Interviewer: The target is a YodL-like protein from Bacillota.

Target sequence: MNGIQIKNNLILYYGNTAGYIDKGRAIVDPMFQNKELSAYLTENKGLELEWRNGTFSCLAEGKLDTEGNLQVLKRCRIHQLKPNTDIMMRFIGYDELTEQFGEPDPANYRIVYDGEVETNDLEELFAKFNLDDPPGYEGHSLSMSDIVELYDEGGSTFHYVDHRGFKEISFQPPEQELHQGPAMNM

Starting minibinder: MPLEEYLREYMETVKEQRGELTVKNFELILKVLRRLRTNDMYSEKFHRVVDEAIVEATIMLEEQIKADN

Predicted complex (target, then binder):
Amino acid sequence: MNGIQIKNNLILYYGNTAGYIDKGRAIVDPMFQNKELSAYLTENKGLELEWRNGTFSCLAEGKLDTEGNLQVLKRCRIHQLKPNTDIMMRFIGYDELTEQFGEPDPANYRIVYDGEVETNDLEELFAKFNLDDPPGYEGHSLSMSDIVELYDEGGSTFHYVDHRGFKEISFQPPEQELHQGPAMNM
Amino acid sequence: MPLEEYLREYMETVKEQRGELTVKNFELILKVLRRLRTNDMYSEKFHRVVDEAIVEATIMLEEQIKADN
Repeated sequence: MNGIQIKNNLILYYGNTAGYIDKGRAIVDPMFQNKELSAYLTENKGLELEWRNGTFSCLAEGKLDTEGNLQVLKRCRIHQLKPNTDIMMRFIGYDELTEQFGEPDPANYRIVYDGEVETNDLEELFAKFNLDDPPGYEGHSLSMSDIVELYDEGGSTFHYVDHRGFKEISFQPPEQELHQGPAMNM
Repeated sequence: MPLEEYLREYMETVKEQRGELTVKNFELILKVLRRLRTNDMYSEKFHRVVDEAIVEATIMLEEQIKADN
């Protein structure tokens, strides 16, 4: 077989995952643009071809899966205030928190959930975790003043649950740093 | 823990610490509770507990204003 193959909705170009298929469209990184690949995808396979910058990097980072989803699901940690923290920190919006207490301090939080989610959309995560707690959830249902962490091999983003929506914050819990170091070398 | 239970624990803690709370603290507590009450992302069951909390916090605010005067 030549160097061009389609396997599990991935487009392989001489061993490189150059693109993917999404409902009859071939989405391919232009760094692999050439007539052989174009003819294979359009003429041989009958796909609509789209060149999209960054596709190779996204696939290499695992941000797309083999089912053609544009965004790979991340993992999620929920951080909640420890029981002995100042009561005035609870249910408080981000602006009020920073005015009275400063930026969210990891020493005041504990992880109550670390697992899979069905979406990377913060509003959908809030709607689900506000009503029901998944298996392994050890805190109260998700509410204002909690912190939602979305993470993958590339790192974490942290989102404070504000009175409306979310505020992305800088948040560096010490246990998370220790956990990330050794596990990433396996 | 259901969010209703968490809110009740929150209010019990507020009651336990009321001697350390100022009028401004109670005003913030009411602001927070009213925000929770009007946010449609929270359930009706939770809102009913928020209504109870608003009444309790209002009484504590009134009493604190009188104590400060």

Designer: All structures and binding outcomes here are computed predictions, and none has been measured.

Interviewer: The first mutant is L36A, in the binder's second helix. How does it fare?

Designer: It comes out level with the starting design in the prediction. L36 rests against target F91 and M144, while alanine is too short to keep a steady contact. That packing seems dispensable when the rest of the binder is intact. The starting design remains the current lead.

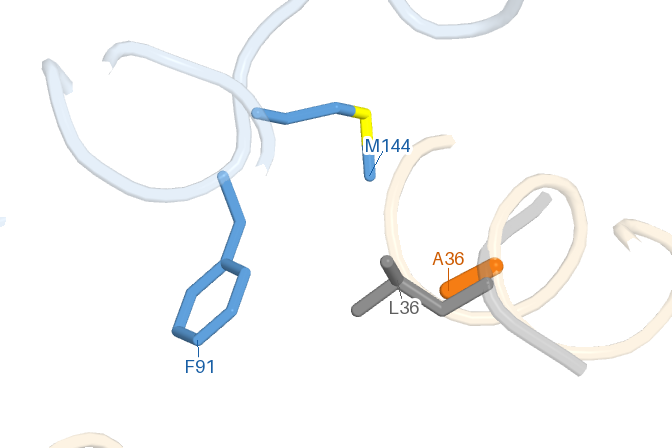
L36A beside target F91 and M144, with the old side chain gray, the new one orange and target residues blue. Throughout, dashed lines are the polar contacts of just the one model drawn; the discussion ignores those that don't recur across predictions.

Interviewer: What about L28I, earlier in that helix?

Designer: The prediction is again a tie, so the lead stays. Isoleucine lies against target M88 just as leucine does, suggesting that either hydrophobic shape serves. A salt bridge appears between binder D40 and target R164 without a clear benefit.

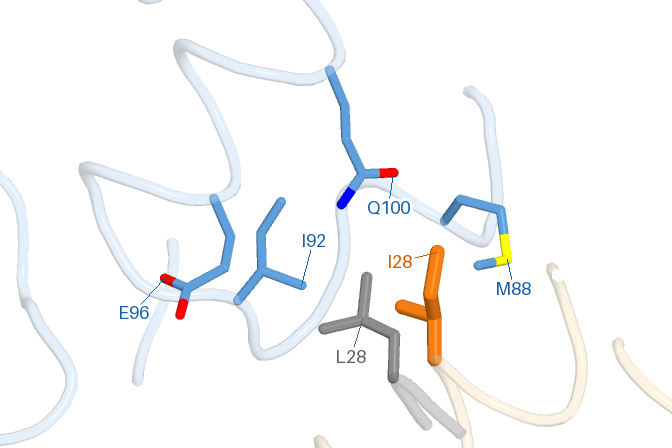
L28I with target M88, I92, E96 and Q100.

Interviewer: And Y42H, in the loop after the second helix?

Designer: It lands neither ahead nor behind, and is not kept. Tyrosine contacts target F126, N130 and S143 and hydrogen bonds to the backbone of M144. The smaller histidine only grazes F126 and N130. The contacts don't explain why that loss costs so little.

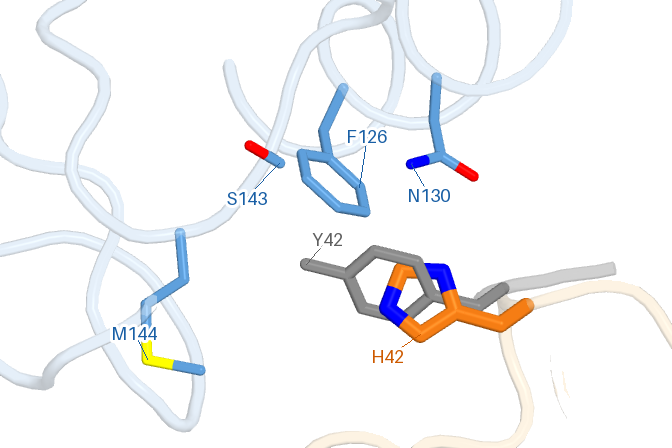
Y42H with target F126, N130, S143 and M144.

Interviewer: What happens when L7H, in the first helix, joins L36A?

Designer: That mutant comes out far behind in the prediction. Histidine still touches target F91, but is more polar than leucine, and A36 again loses F91 and M144. Since L36A alone is tolerated, I suspect L7H, or the weakening of two neighbors of F91 at once.

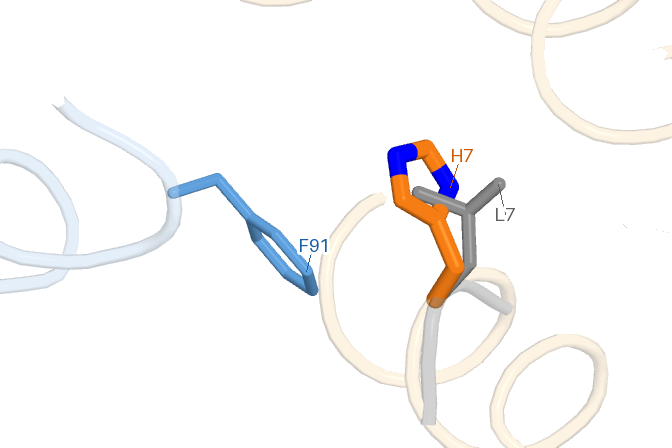
L7H beside target F91.

Interviewer: Next are V14I in the first helix and S43R in the loop after the second.

Designer: Together they finish even with the lead, which stays. Binder position 14 hardly reaches target I87 with either side chain. The long arginine makes fuller contact with target L131 than serine does, but the extra contact brings no net predicted gain.

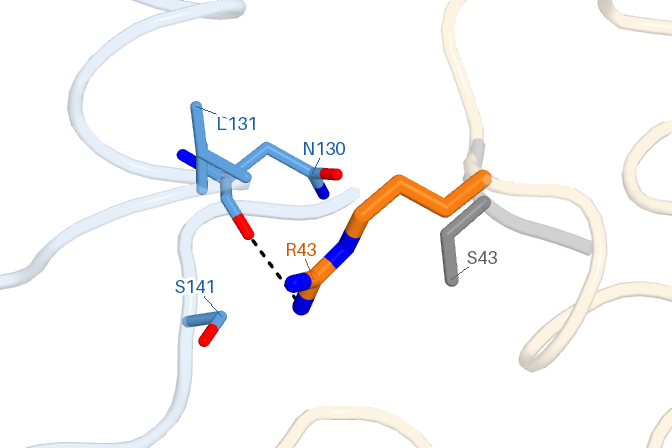
S43R with target N130, L131 and S141.

Interviewer: How about T13I, also in the first helix?

Designer: It comes out ahead in the prediction and becomes the current lead. Both residues sit against target I87, but isoleucine replaces a hydroxyl with hydrocarbon, which probably suits that nonpolar neighbor better. Nearby, binder E9 gains a salt bridge to target R90, and binder Y6 now leans on R90 and hydrogen bonds to target H140.

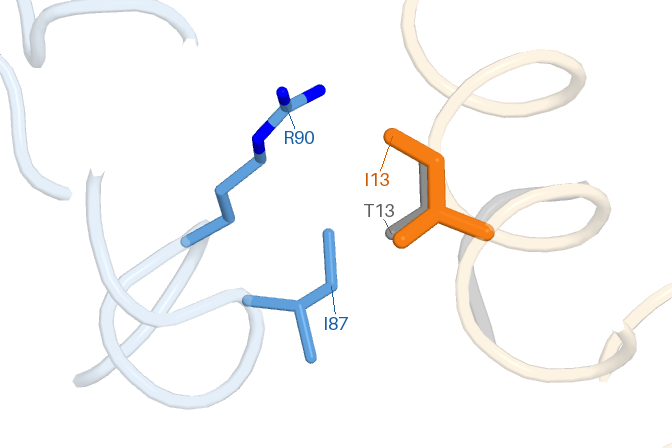
T13I with target I87 and R90.

Interviewer: Now R35D in the second helix, with N39D just past its end?

Designer: The pair moves ahead, giving a new lead. Binder position 35 trades its salt bridge with target E96 for a like charge nearby, normally unfavorable, but adds contact with target M144 and a backbone hydrogen bond to H163. At binder 39, a hydrogen bond to the target's H163 backbone gives way to one with the R164 backbone, plus packing against both residues. Binder T38 also bonds to H163. This closer fit may outweigh the repulsion, though neither mutation can take the credit alone.

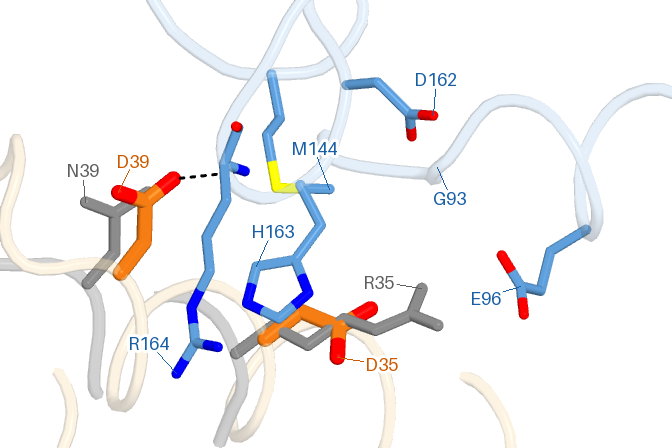
R35D and N39D with target E96, M144, H163 and R164.

Interviewer: What if L7M is combined with D39N, restoring the asparagine?

Designer: The prediction puts that far behind the current lead. Methionine, more flexible than leucine, still meets target F91. N39 returns to the target's H163 backbone and gives up R164, while binder D35 loses target M144. Either mutation could be responsible, and both are dropped.

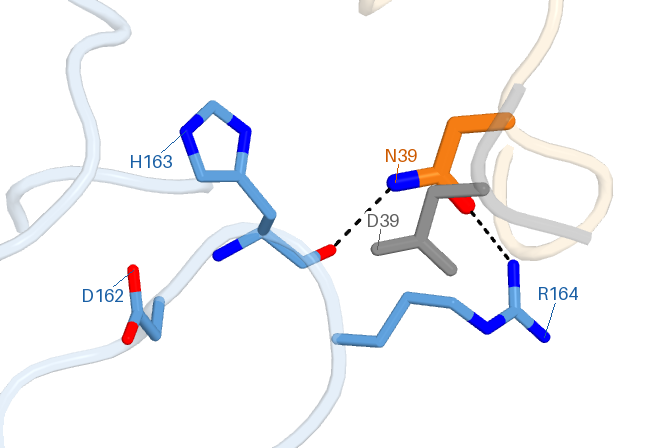
D39N with target D162, H163 and R164.

Interviewer: And D35H by itself?

Designer: It draws level, leaving the lead unchanged. Histidine keeps the contacts with target M144 and H163, including the backbone hydrogen bond, and removes the like charge beside target E96. Apparently that repulsion costs little.

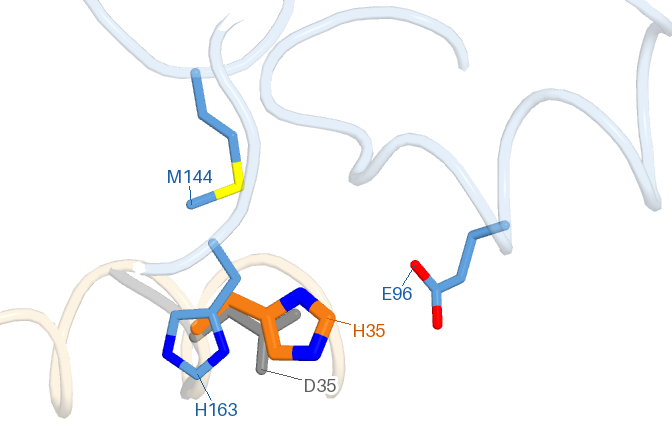
D35H with target E96, M144 and H163.

Interviewer: What do T38S and D39S do, where the second helix meets the loop?

Designer: They come out behind in the prediction. Binder T38 and D39 hold target H163 and R164 through hydrogen bonds and packing, whereas the serines merely brush H163. Losing that hold is the likely cost, though I can't divide it between the two.

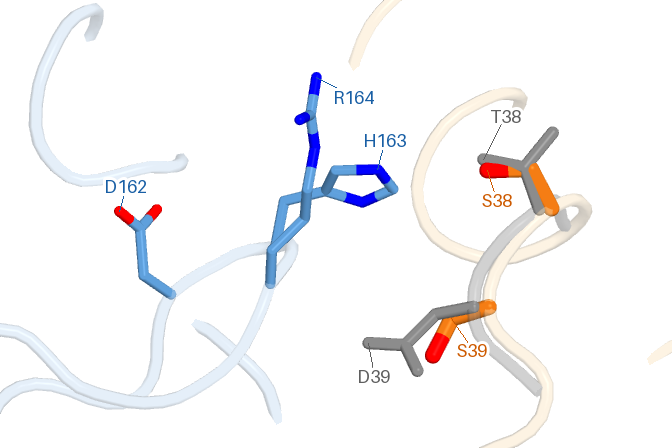
T38S and D39S with target D162, H163 and R164.

Interviewer: Then M1S, at the binder's N-terminus, together with L7T?

Designer: This mutant falls far behind. S1 keeps methionine's contact with target H140 and its backbone pairing with G139 and S141, which needs no particular side chain. The short, polar T7 scarcely reaches target F91, and binder Y6 and D35 lose hydrogen bonds. L7T looks the likelier cause, although it isn't isolated.

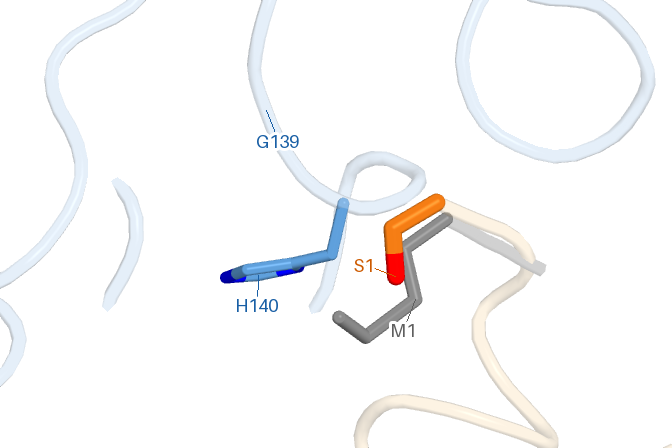
M1S with target G139 and H140.

Interviewer: How does V32S in the second helix do alongside D35H?

Designer: It comes out ahead in the prediction, and both mutations enter the current lead. Valine only packs against target F91, while serine keeps that contact and hydrogen bonds to its backbone. H35 again retains target M144 and H163. Because D35H alone changes little, the serine probably supplies the gain, at least with H35 present. A small polar residue can suit a hydrophobic patch when a backbone partner is within reach.

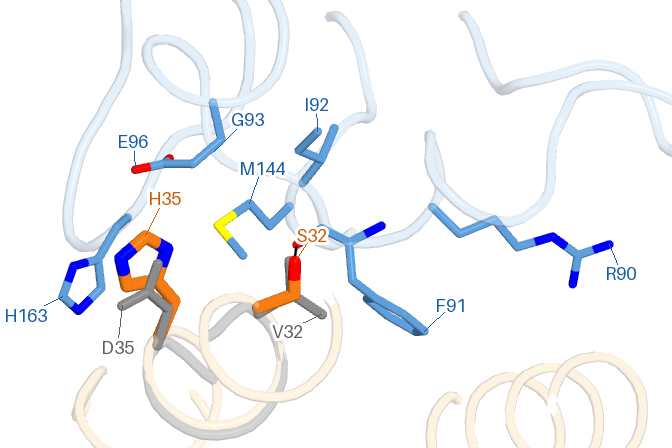
V32S and D35H with target F91, E96, M144 and H163.

Interviewer: From there, H35M with T38E?

Designer: The result is a predicted tie, so neither is adopted. Methionine reproduces histidine's contacts with target M144 and H163. Glutamate loses threonine's hydrogen bond to H163 but keeps the backbone bond to target R164. The threonine's bond seems expendable in this pairing.

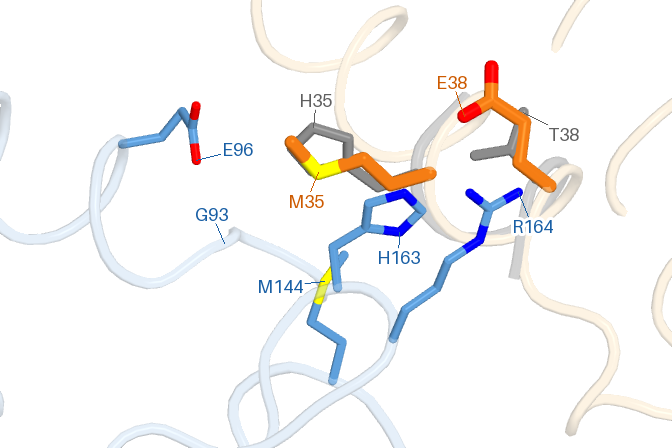
H35M and T38E with target M144, H163 and R164.

Interviewer: What about L3F in the first helix and M41I in the loop after the second?

Designer: They end up far behind the lead. L3 nestles against target S141 and S143, but the bulkier phenylalanine lies against F91 instead, with a backbone hydrogen bond to S141. Binder E9 loses its salt bridge to target R90. I41 touches target F126 as methionine does, so I suspect the ring disturbs the first helix, without being able to clear M41I.

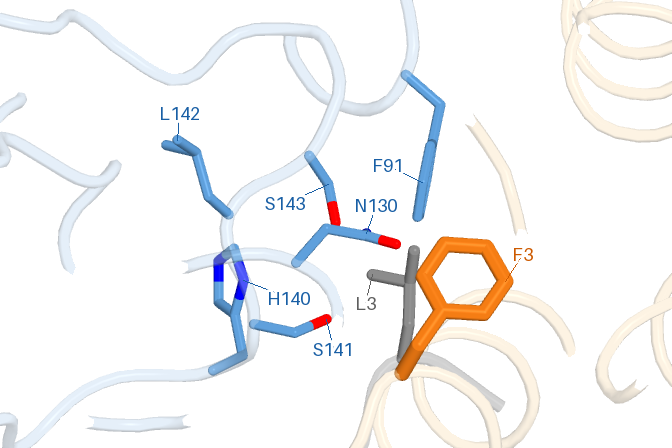
L3F with target F91, H140, S141 and S143.

Interviewer: And L7I with L36V, one in each helix?

Designer: The prediction leaves them far behind. Both still touch target F91, but V36 loses target M144, and binder Y6 slips off target R90 and F91. These residues branch closer to the backbone than leucine, which may spoil the fit. Given the earlier tolerance of L36A, position 7 is the stronger suspect.

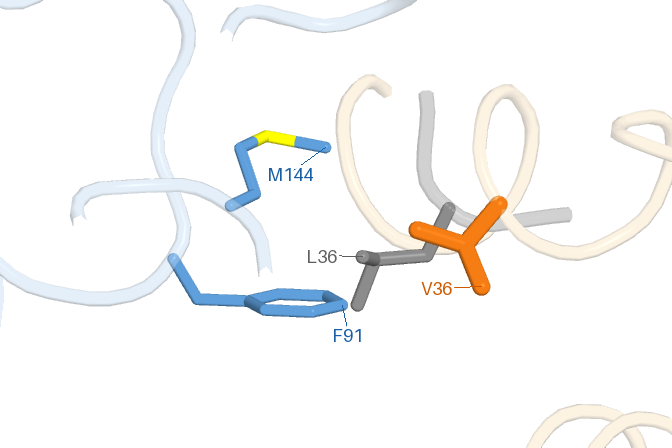
L36V with target F91 and M144.

Interviewer: What comes of H35R with T38Y?

Designer: It comes out about even, and the lead holds. Arginine restores the salt bridge to target E96 and still touches H163, but gives up M144 and the backbone bond to H163. Tyrosine loses threonine's hydrogen bonds and only skims target R164, while binder D39 loses its bond to that residue's backbone. Gains and losses may offset each other.

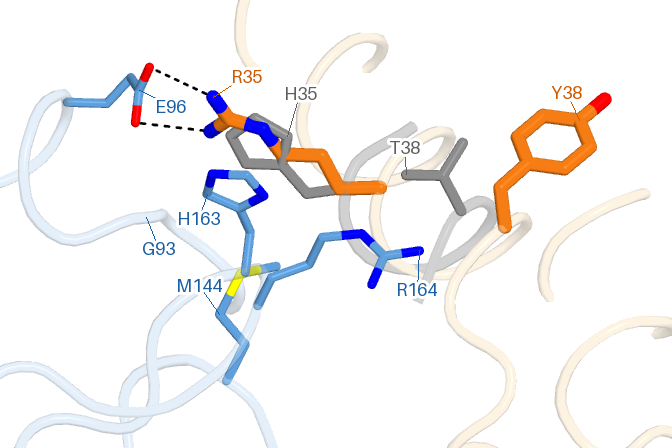
H35R and T38Y with target E96, M144, H163 and R164.

Interviewer: Which design is best overall?

Designer: The one carrying T13I, V32S, R35H and N39D. It comes out far ahead of the start in the prediction, with a confidently modelled interface.

Final sequence: MPLEEYLREYMEIVKEQRGELTVKNFELILKSLRHLRTDDMYSEKFHRVVDEAIVEATIMLEEQIKADN

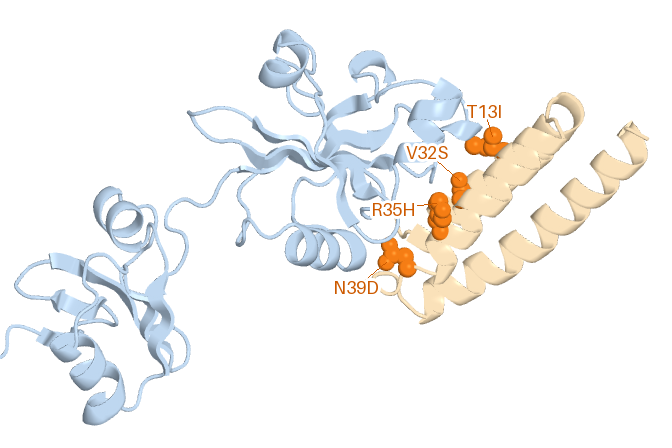
The final complex, with the target pale blue, the binder pale orange and side chains that differ from the start as orange spheres.

Interviewer: So what does this target want from a binder?

Designer: The predictions favor hydrophobic cover over target I87, M88 and F91. That means isoleucine at binder 13, leucine or isoleucine at 28, and leucine at 7, with Y6 and Y10 alongside. Every mutant replacing L7 falls far behind, though each carries a second mutation.

They also favor well-placed polar groups: serine at binder 32 for the target's F91 backbone, and aspartate at 39 beside target H163 and R164, though its effect is never isolated. The lead also keeps salt bridges from binder E9 and K31 to target R90 and E96, and backbone pairing from binder M1 to target G139 and S141.

Binder 35 accepts varied side chains, and 36 and 42 each tolerate a smaller one in the starting design. On these predictions, avoid replacing L7 or shrinking both 38 and 39 to serine, and be wary of a bulky ring at binder 3.